The target was the SiaC family regulatory phosphoprotein domain-containing protein from Bacteroidota.

Target sequence: MKSYSVNGTLVSPAVDFNIETRVLEISGYSRPENVRDFYFPLIQWLDDLNVFLVNNRSLNVSIEPFTFKFKFIYFNSSSAKFIYDIIIMLNNFQKDGFPMKIYWYYDADDDELREAGEELSDMANVPFFYVESKRE

Starting binder: QLRPLTPAEQRLLDIQMELAEAFLKRRNGDDDDEDEEEDALYRYRLTMRVKIRRNAEKINNMTDEEVAAYAQSPEMQATMEKFLSGEGDFGKER

In silico complex, binder last:
């Protein structure tokens, strides 16, 4: 199973899914022209990771959690559905017995971004840790 | 751990989701992609929940009749139609 990365652009997020550190991160702006083309590889990679962990459960003696970090500056409504689907997949990791800590980052002066995270968490019934980013 | 929506807030949300579903059915017809409609309704529900909580004081000071009128107001309908046509965002756009 290999790590996955995508460079961010002005319209699409940066992705850094690192198997060795168990830190999975998506960051930046999400308004890609083809939202399905951007998010389907991420969703497929997460599904592949889940399948890999299940198939190798007897070899997987570590109880170290995965950490998933949502570090969006902005996302549009079409991205929100795929973000929700990712959250549901992360919950399935937890249900399959693979600890997953989910962090939602937001700027201190961006109430709408924090509130969107809170609503996504509530709609999915999946708890987040909220991390306020200070402006400097 | 968000607090549960109040009865007034939940009523507003329920009416809006019914109107949104009806709008999508009229626009797309009977032979449309149900998955895309579900996606649009999920996105609208998220937006409406955020909007409702930002306006909680106003909504919770409404009577049941006022909530129903507000949910069906031309302003709310125009906002709904604009969003379901692909507008709406979260965070600071820079």
């Amino acid at each position: 199973m290999k790590s996955y990365s995508v460079n961010g652009t002005l319209v699409s997020p940066a992705v850094d899914f690192n198997i060795e550190t168990r830190v999975l991160e998506i960051s930046g702006y999400s308004r890609p022209e083809n939202v399905r083309d951007f998010y389907f590889p991420l969703i497929q990679w997460l599904d592949d990771l889940n399948v890999f962990l299940v198939n190798n459960r007897s070899l997987n003696v570590s109880i170290e959690p995965f950490t998933f970090k949502f570090k969006f500056i902005y996302f549009n409504s079409s991205s929100a559905k795929f973000i929700y689907d990712i959250i549901i997949m992360l919950n399935n990791f937890q249900k399959d017995g693979f600890p997953m800590k989910i962090y939602w980052y937001y700027d201190a002066d961006d109430d709408e971004l924090r509130e969107a995270g809170e609503e996504l968490s509530d709609m999915a019934n999946v708890p987040f840790f909220y991390v306020e980013s200070k402006r400097e | 751990q968000l607090r549960p929506l109040t009865p007034a807030e939940q009523r507003l949300l329920d009416i809006q989701m019914e109107l949104a579903e009806a709008f999508l059915k009229r626009r797309n017809g009977d032979d449309d992609d149900e998955d895309e409609e579900e996606d649009a309704l999920y996105r609208y529900r998220l937006t409406m929940r955020v909007k409702i909580r930002r306006n909680a004081e106003k909504i919770n000071n409404m009577t049941d009749e006022e909530v129903a009128a507000y949910a069906q107001s031309p302003e709310m309908q125009a906002t709904m139609e604009k969003f379901l046509s692909g507008e709406g965002d979260f965070g600071k756009e820079r």

All structures and effects on binding were computed rather than measured, and may be mistaken.

## Variant 1: Y42D and R94E

The binder's Tyr42, in helix 2, rested against target Lys81, while its terminal Arg94 lay near the like charge of target Arg135. With both mutations, the design was less likely to bind, by the model. No reliable complex emerged, so neither the lost ring nor the reversed charge could be singled out.

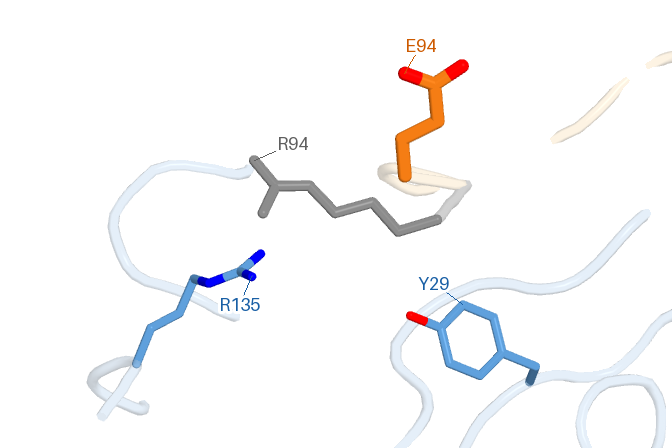
R94E with target Tyr29 and Arg135, showing the old side chain in gray, the new one in orange and target residues in blue. Here and below, any dashes link polar atoms that lie close in one sampled model; some don't hold up in repeat predictions, and the text doesn't count them.

## Variant 2: L2R

Leu2, in the binder's opening loop, touched target Glu118, Glu119 and Asp122. The model rated the arginine variant less likely to bind than the parent sequence, still the starting binder. A positive charge might seem suited to this acidic patch, but the placement was too uncertain to explain the result.

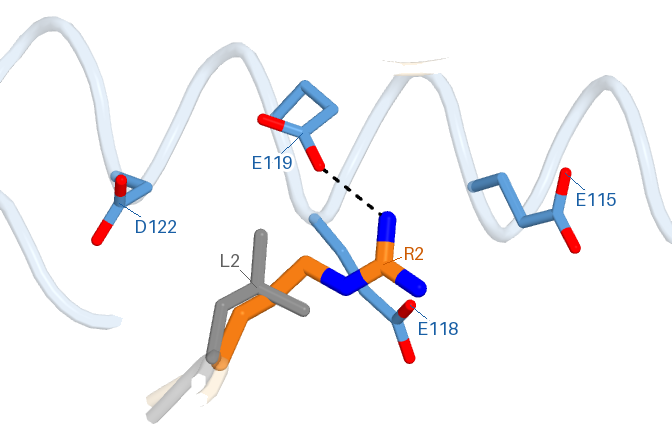
L2R with target Glu115, Glu118, Glu119 and Asp122.

## Variant 3: R53H

Arg53, in binder helix 2, formed a salt bridge with target Glu119. Histidine lowered the predicted likelihood of binding. Its contacts could not be assigned with confidence, but a shorter, mostly neutral side chain would probably struggle to keep that bridge.

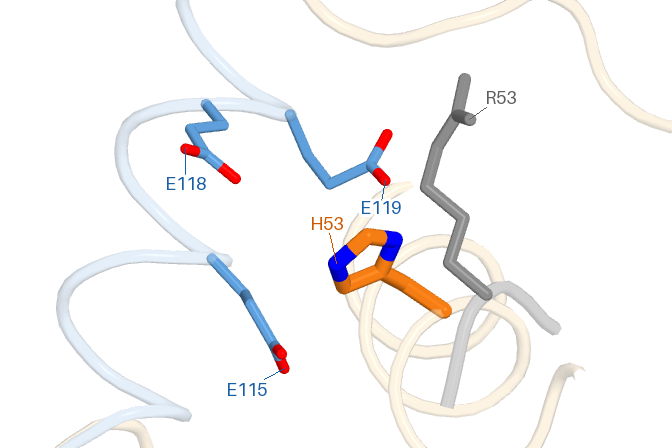
R53H with target Glu115, Glu118 and Glu119.

## Variant 4: R49H

One helical turn earlier, the binder's Arg49 paired with target Glu119 and Asp122 and leaned on Met123. This variant was less likely to bind, by the model, and had no dependable pose. Histidine presumably lacked the reach and charge to engage both carboxylates.

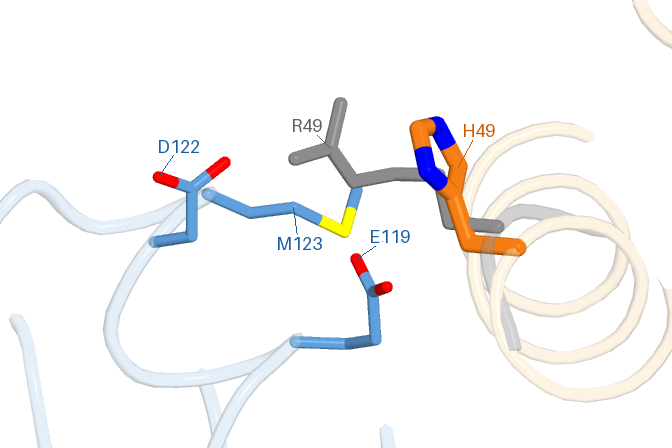
R49H with target Glu119, Asp122 and Met123.

## Variant 5: R53Y

Tyrosine replaced the binder's Arg53, the salt-bridge partner of target Glu119. Binding was predicted to be less likely than for the parent sequence. The geometry was uncertain, but the histidine and tyrosine results together suggested that a polar ring could not replace a long, charged side chain.

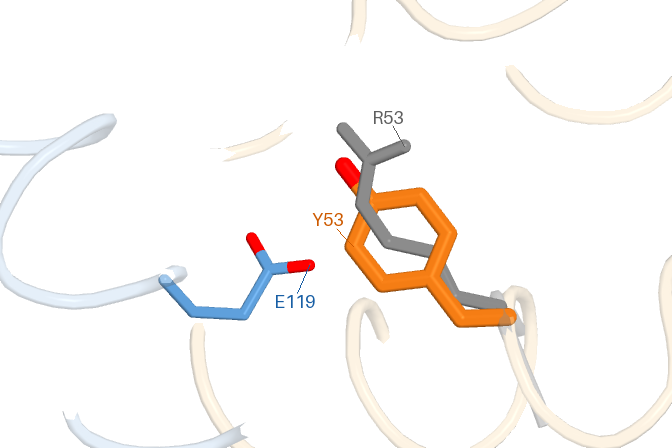
R53Y laid onto the earlier design's pose, with target Glu119.

## Variant 6: L46Y and R49N

In binder helix 2, Leu46 nestled against target Glu119, Leu120 and Met123, and Arg49 bridged to target Glu119 and Asp122. The model judged the double mutant less likely to bind and could not place it reliably. Tyrosine may have crowded the site, or asparagine may have cost the salt bridges. The starting binder remained the parent sequence.

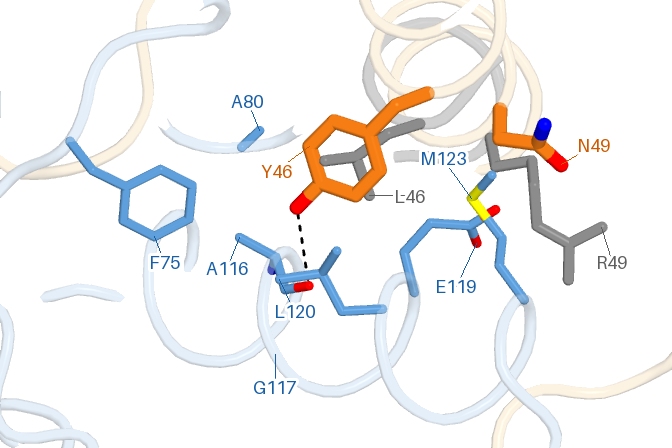
L46Y and R49N with target Phe75, Ala80, Ala116, Gly117, Glu119, Leu120 and Met123.

## Variant 7: R43A

Arg43, in binder helix 2, touched target Ser77 and Ser78 and hydrogen-bonded to the Ser77 backbone. Alanine made the design far more likely to bind, by the model, and this variant became the parent sequence.

Ala43 kept only a contact with Ser77. However, binder Tyr42 now reached target Ala80 and Leu120, and the backbone of binder Gly88 gained a hydrogen bond to Ser77. The bulky arginine had probably kept its neighbors from settling against the target: a residue can make contacts of its own and still hinder the interface.

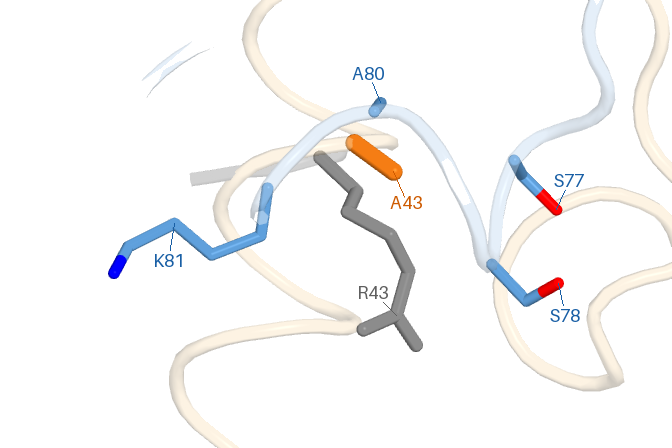
R43A with target Ser77, Ser78, Ala80 and Lys81.

## Variant 8: D39E

The binder's Asp39, also in helix 2, paired with target Arg36 and touched Lys81. With glutamate, the computed likelihood of binding rose, and the mutation was kept alongside R43A. Glu39 preserved those contacts and reached target Phe82, while binder Leu46 met target Phe75. The extra methylene group probably improved packing without sacrificing the charge.

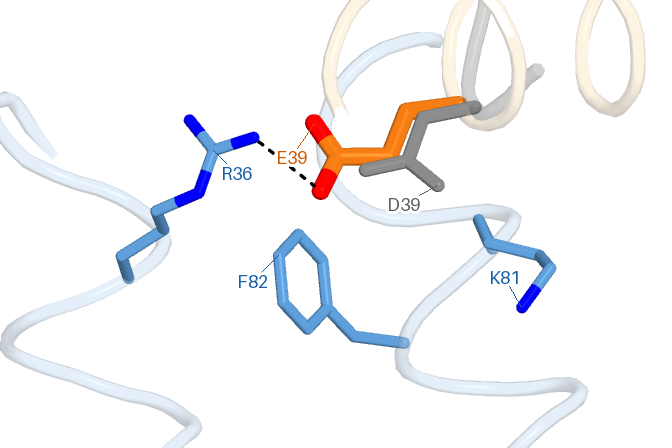
D39E with target Arg36, Lys81 and Phe82.

## Variant 9: Y42A

In the parent sequence, binder Tyr42 now lay across target Ala80, Lys81, Tyr84, Leu120 and Met123. The alanine variant was less likely to bind in the model and was dropped. Ala42 touched only Lys81, suggesting that this largely hydrophobic patch needed a large side chain to cover it.

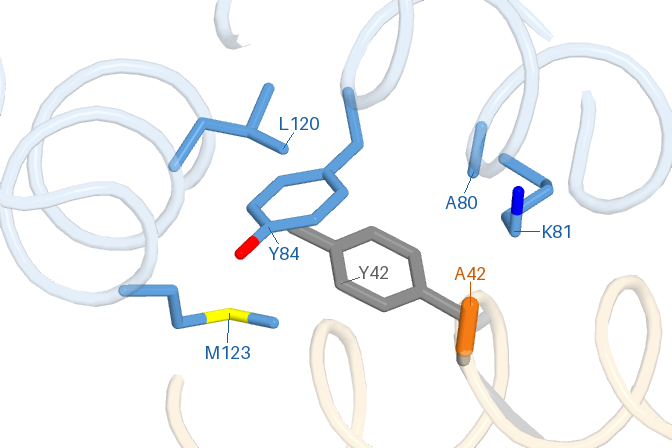
Y42A with target Ala80, Lys81, Tyr84, Leu120 and Met123.

## Variant 10: R53K and K92H

Binder Arg53 bridged to target Glu119. Lys92, in the binder's tail, made a salt bridge and a hydrogen bond with target Asp109 and also contacted Asp110. Together, the mutations left the design far less likely to bind, by the model.

Lys53 scarcely reached Glu119, so retaining the charge had not retained the bridge. His92 still touched both aspartates and kept a backbone hydrogen bond to Asp110, but lost the bonds to Asp109. Either loss could have contributed, and neither mutation was kept.

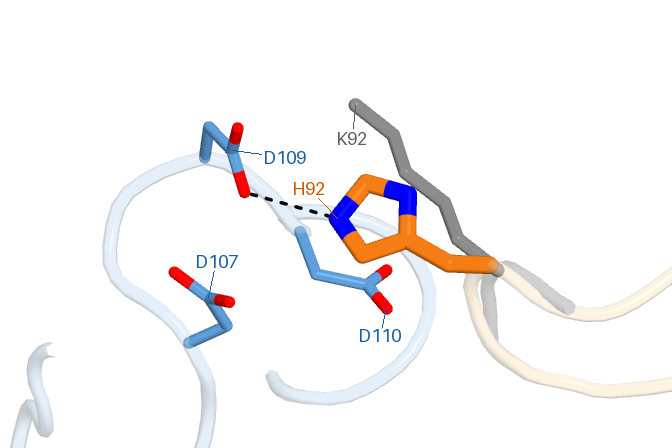
K92H with target Asp107, Asp109 and Asp110.

## Variant 11: R54Y

Arg54, in binder helix 2, formed a salt bridge with target Glu115 and touched Glu112. The predicted chance of binding fell sharply with tyrosine, and the parent sequence stood. Tyr54 lay against Glu115 with a hydrogen bond in place of the bridge, and binder Glu93 lost contact with target Tyr74. The rigid ring may have fitted poorly here, though the contacts did not fully explain so large a drop.

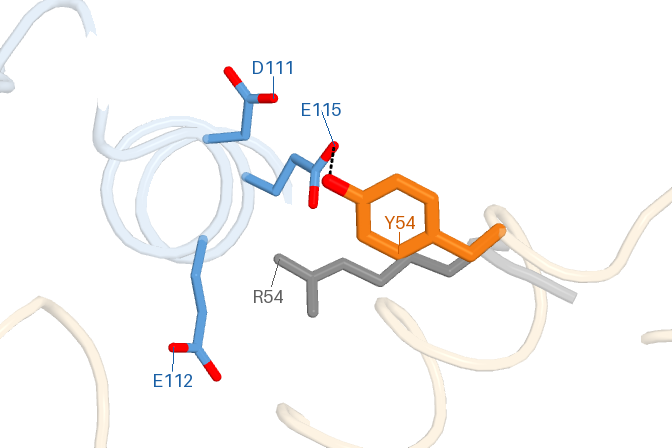
R54Y with target Asp111, Glu112 and Glu115.

## Variant 12: V50A and K92R

Val50, in binder helix 2, sat against target Glu115 and Glu119, while the tail's Lys92 engaged target Asp109 and Asp110. By the model, this variant was about as likely to bind as the parent sequence, which was retained.

Ala50 only grazed the glutamates. Arg92 preserved the Asp109 salt bridge but approached the like charge of target Arg135. Unless the mutations offset each other, the valine's packing was dispensable and either positive side chain could serve at position 92.

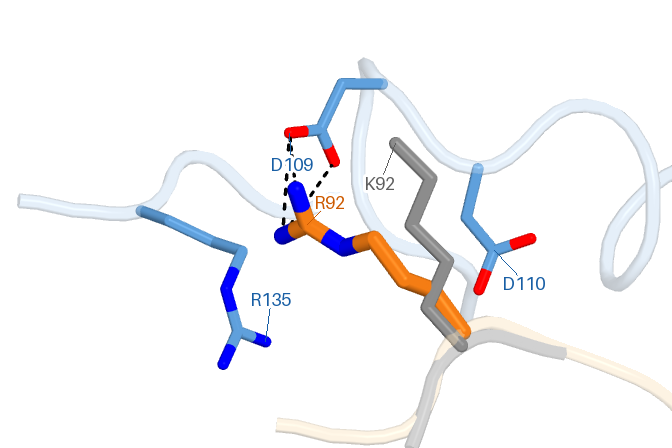
K92R with target Asp109, Asp110 and Arg135.

## Variant 13: E93P

Glu93, in the binder's tail, paired with target Arg31 and rested on Tyr74. Proline left the modelled likelihood of binding essentially unchanged and was not adopted. Pro93 kept the Tyr74 contact without the bridge, and the backbone of binder Glu87 gained a hydrogen bond to target Ser77. The Arg31 bridge therefore seemed expendable.

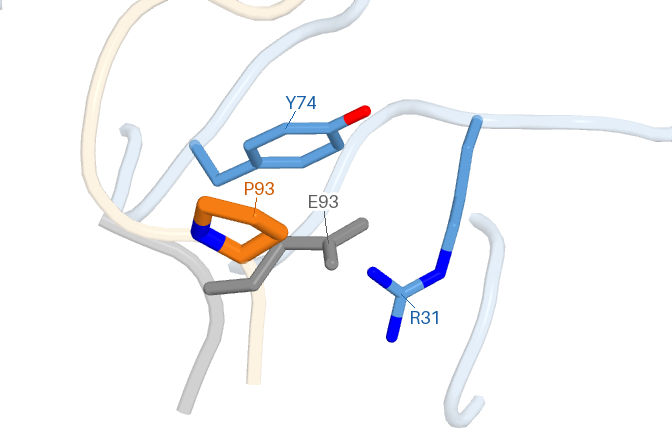
E93P with target Arg31 and Tyr74.

## Variant 14: Y42F and F83V

Binder Tyr42 covered target Ala80, Lys81, Tyr84, Leu120 and Met123, and Phe83, in binder helix 4, touched target Ser77. The model found this variant more likely to bind, and both mutations entered the parent sequence.

Phe42 covered the same patch, while the Val83 backbone hydrogen-bonded to Ser77. In the binder's tail, Phe90 gained contact with Ser77, and Glu93 exchanged target Arg31 and Tyr74 for Ile73. Removing the hydroxyl may have suited the hydrophobic patch, or the smaller valine may have eased the fit around Ser77. Neither mutation was tested alone.

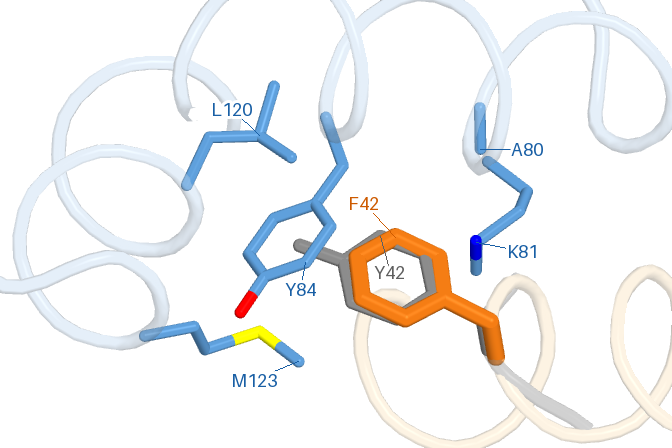
Y42F with target Ala80, Lys81, Tyr84, Leu120 and Met123.

## Variant 15: R54N

Asparagine replaced the binder's Arg54, which still bridged to target Glu115. Binding was predicted to be about equally likely, so the parent sequence stayed. Asn54 hydrogen-bonded to Glu115, and the backbone of binder Gly91 gained a hydrogen bond to target Glu112. Since a neutral residue was tolerated, tyrosine's earlier penalty probably reflected shape more than lost charge.

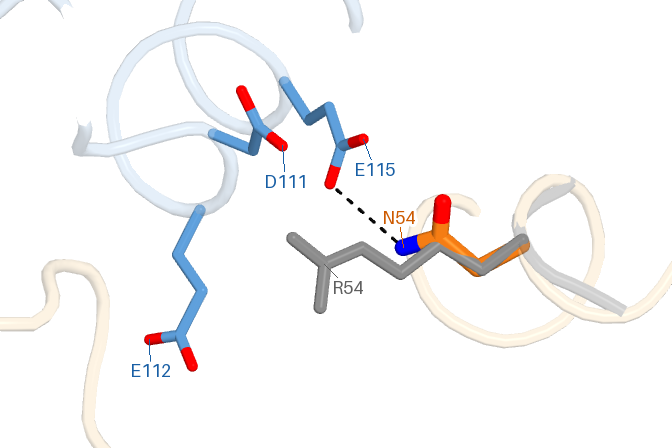
R54N with target Asp111, Glu112 and Glu115.

## Variant 16: E39H and E87Q

Binder Glu39 paired with target Arg36 and touched Lys81 and Phe82, whereas Glu87, in the binder's tail, only brushed target Ser77. The pair made binding neither clearly more nor less likely in the model and was not carried forward.

His39 lost the salt bridge but kept the packing, and the Gln87 backbone hydrogen-bonded to Ser77. Reaching Phe82 may have mattered more than charge at position 39, although the new hydrogen bond could have masked a loss.

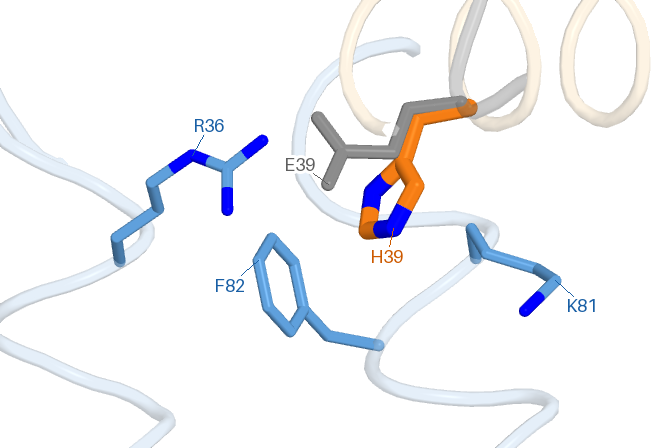
E39H with target Arg36, Lys81 and Phe82.

## Variant 17: L2K

The binder's Leu2 lay against target Glu118, Glu119 and Asp122, with its backbone hydrogen-bonded to Asp122. The lysine variant was about as likely to bind, by the model, and leucine was retained.

Lys2 gained a salt bridge to Glu118 but lost the Glu119 contact, and binder Arg53 gained a bridge to Asp122. With arginine having fared worse in an earlier parent sequence, positive charge at position 2 appeared to offer no net benefit.

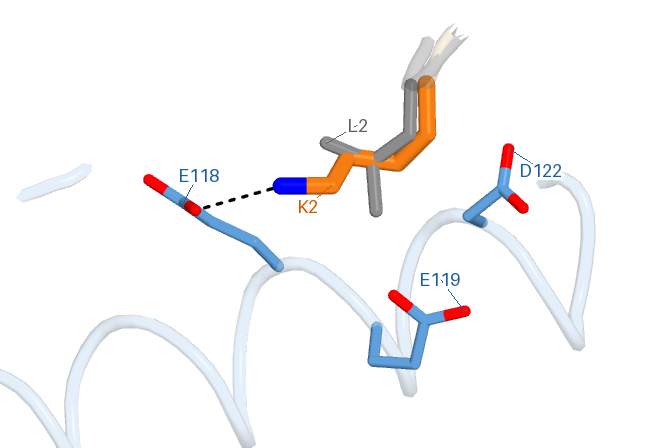
L2K with target Glu118, Glu119 and Asp122.

## The best design and what the predictions favored

Variant 14 ranked best. Carrying D39E, Y42F, R43A and F83V, it was far more likely to bind than the starting binder, by the model, and its interface was predicted with confidence.

Final binder: QLRPLTPAEQRLLDIQMELAEAFLKRRNGDDDDEDEEEEALFAYRLTMRVKIRRNAEKINNMTDEEVAAYAQSPEMQATMEKVLSGEGDFGKER

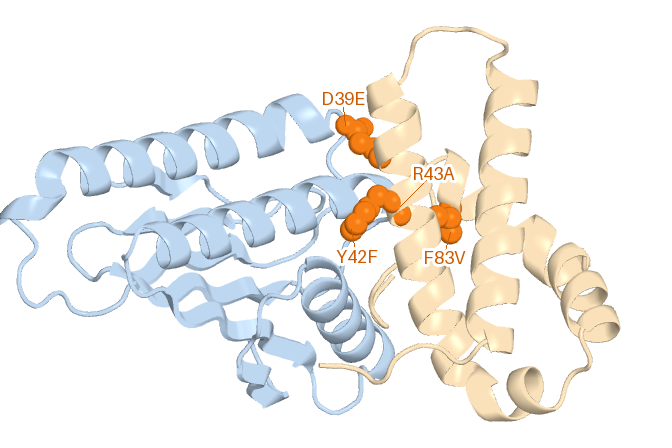
The final complex, with the target pale blue, the binder pale orange and side chains that differ from the start as orange spheres.

Binder helix 2 carried much of the interface. The predictions favored an aromatic ring at position 42 and retention of Leu46, both against target Leu120 and Met123. They also favored a small residue at 43, beside target Ser77, and a side chain at 39 long enough to reach target Phe82. Arginine was preferred at 49 and 53, facing the acidic patch around target Glu119, while position 54 accepted arginine or asparagine opposite target Glu115.

The binder's tail added backbone hydrogen bonds from Gly88 and Phe90 to target Ser77 and Phe75, respectively. A positive residue at 92 preserved the bridge to target Asp109, and valine at 83 was favored in combination with Phe42. Binder positions 50 and 93 appeared more tolerant.

The predictions argued against arginine at 2 or 43, removing the ring at 42, replacing the arginines at 49 and 53, and tyrosine at 54. Overall, they favored a close fit around the target's Ser77 and hydrophobic patch, with long positive side chains reaching its acidic helix.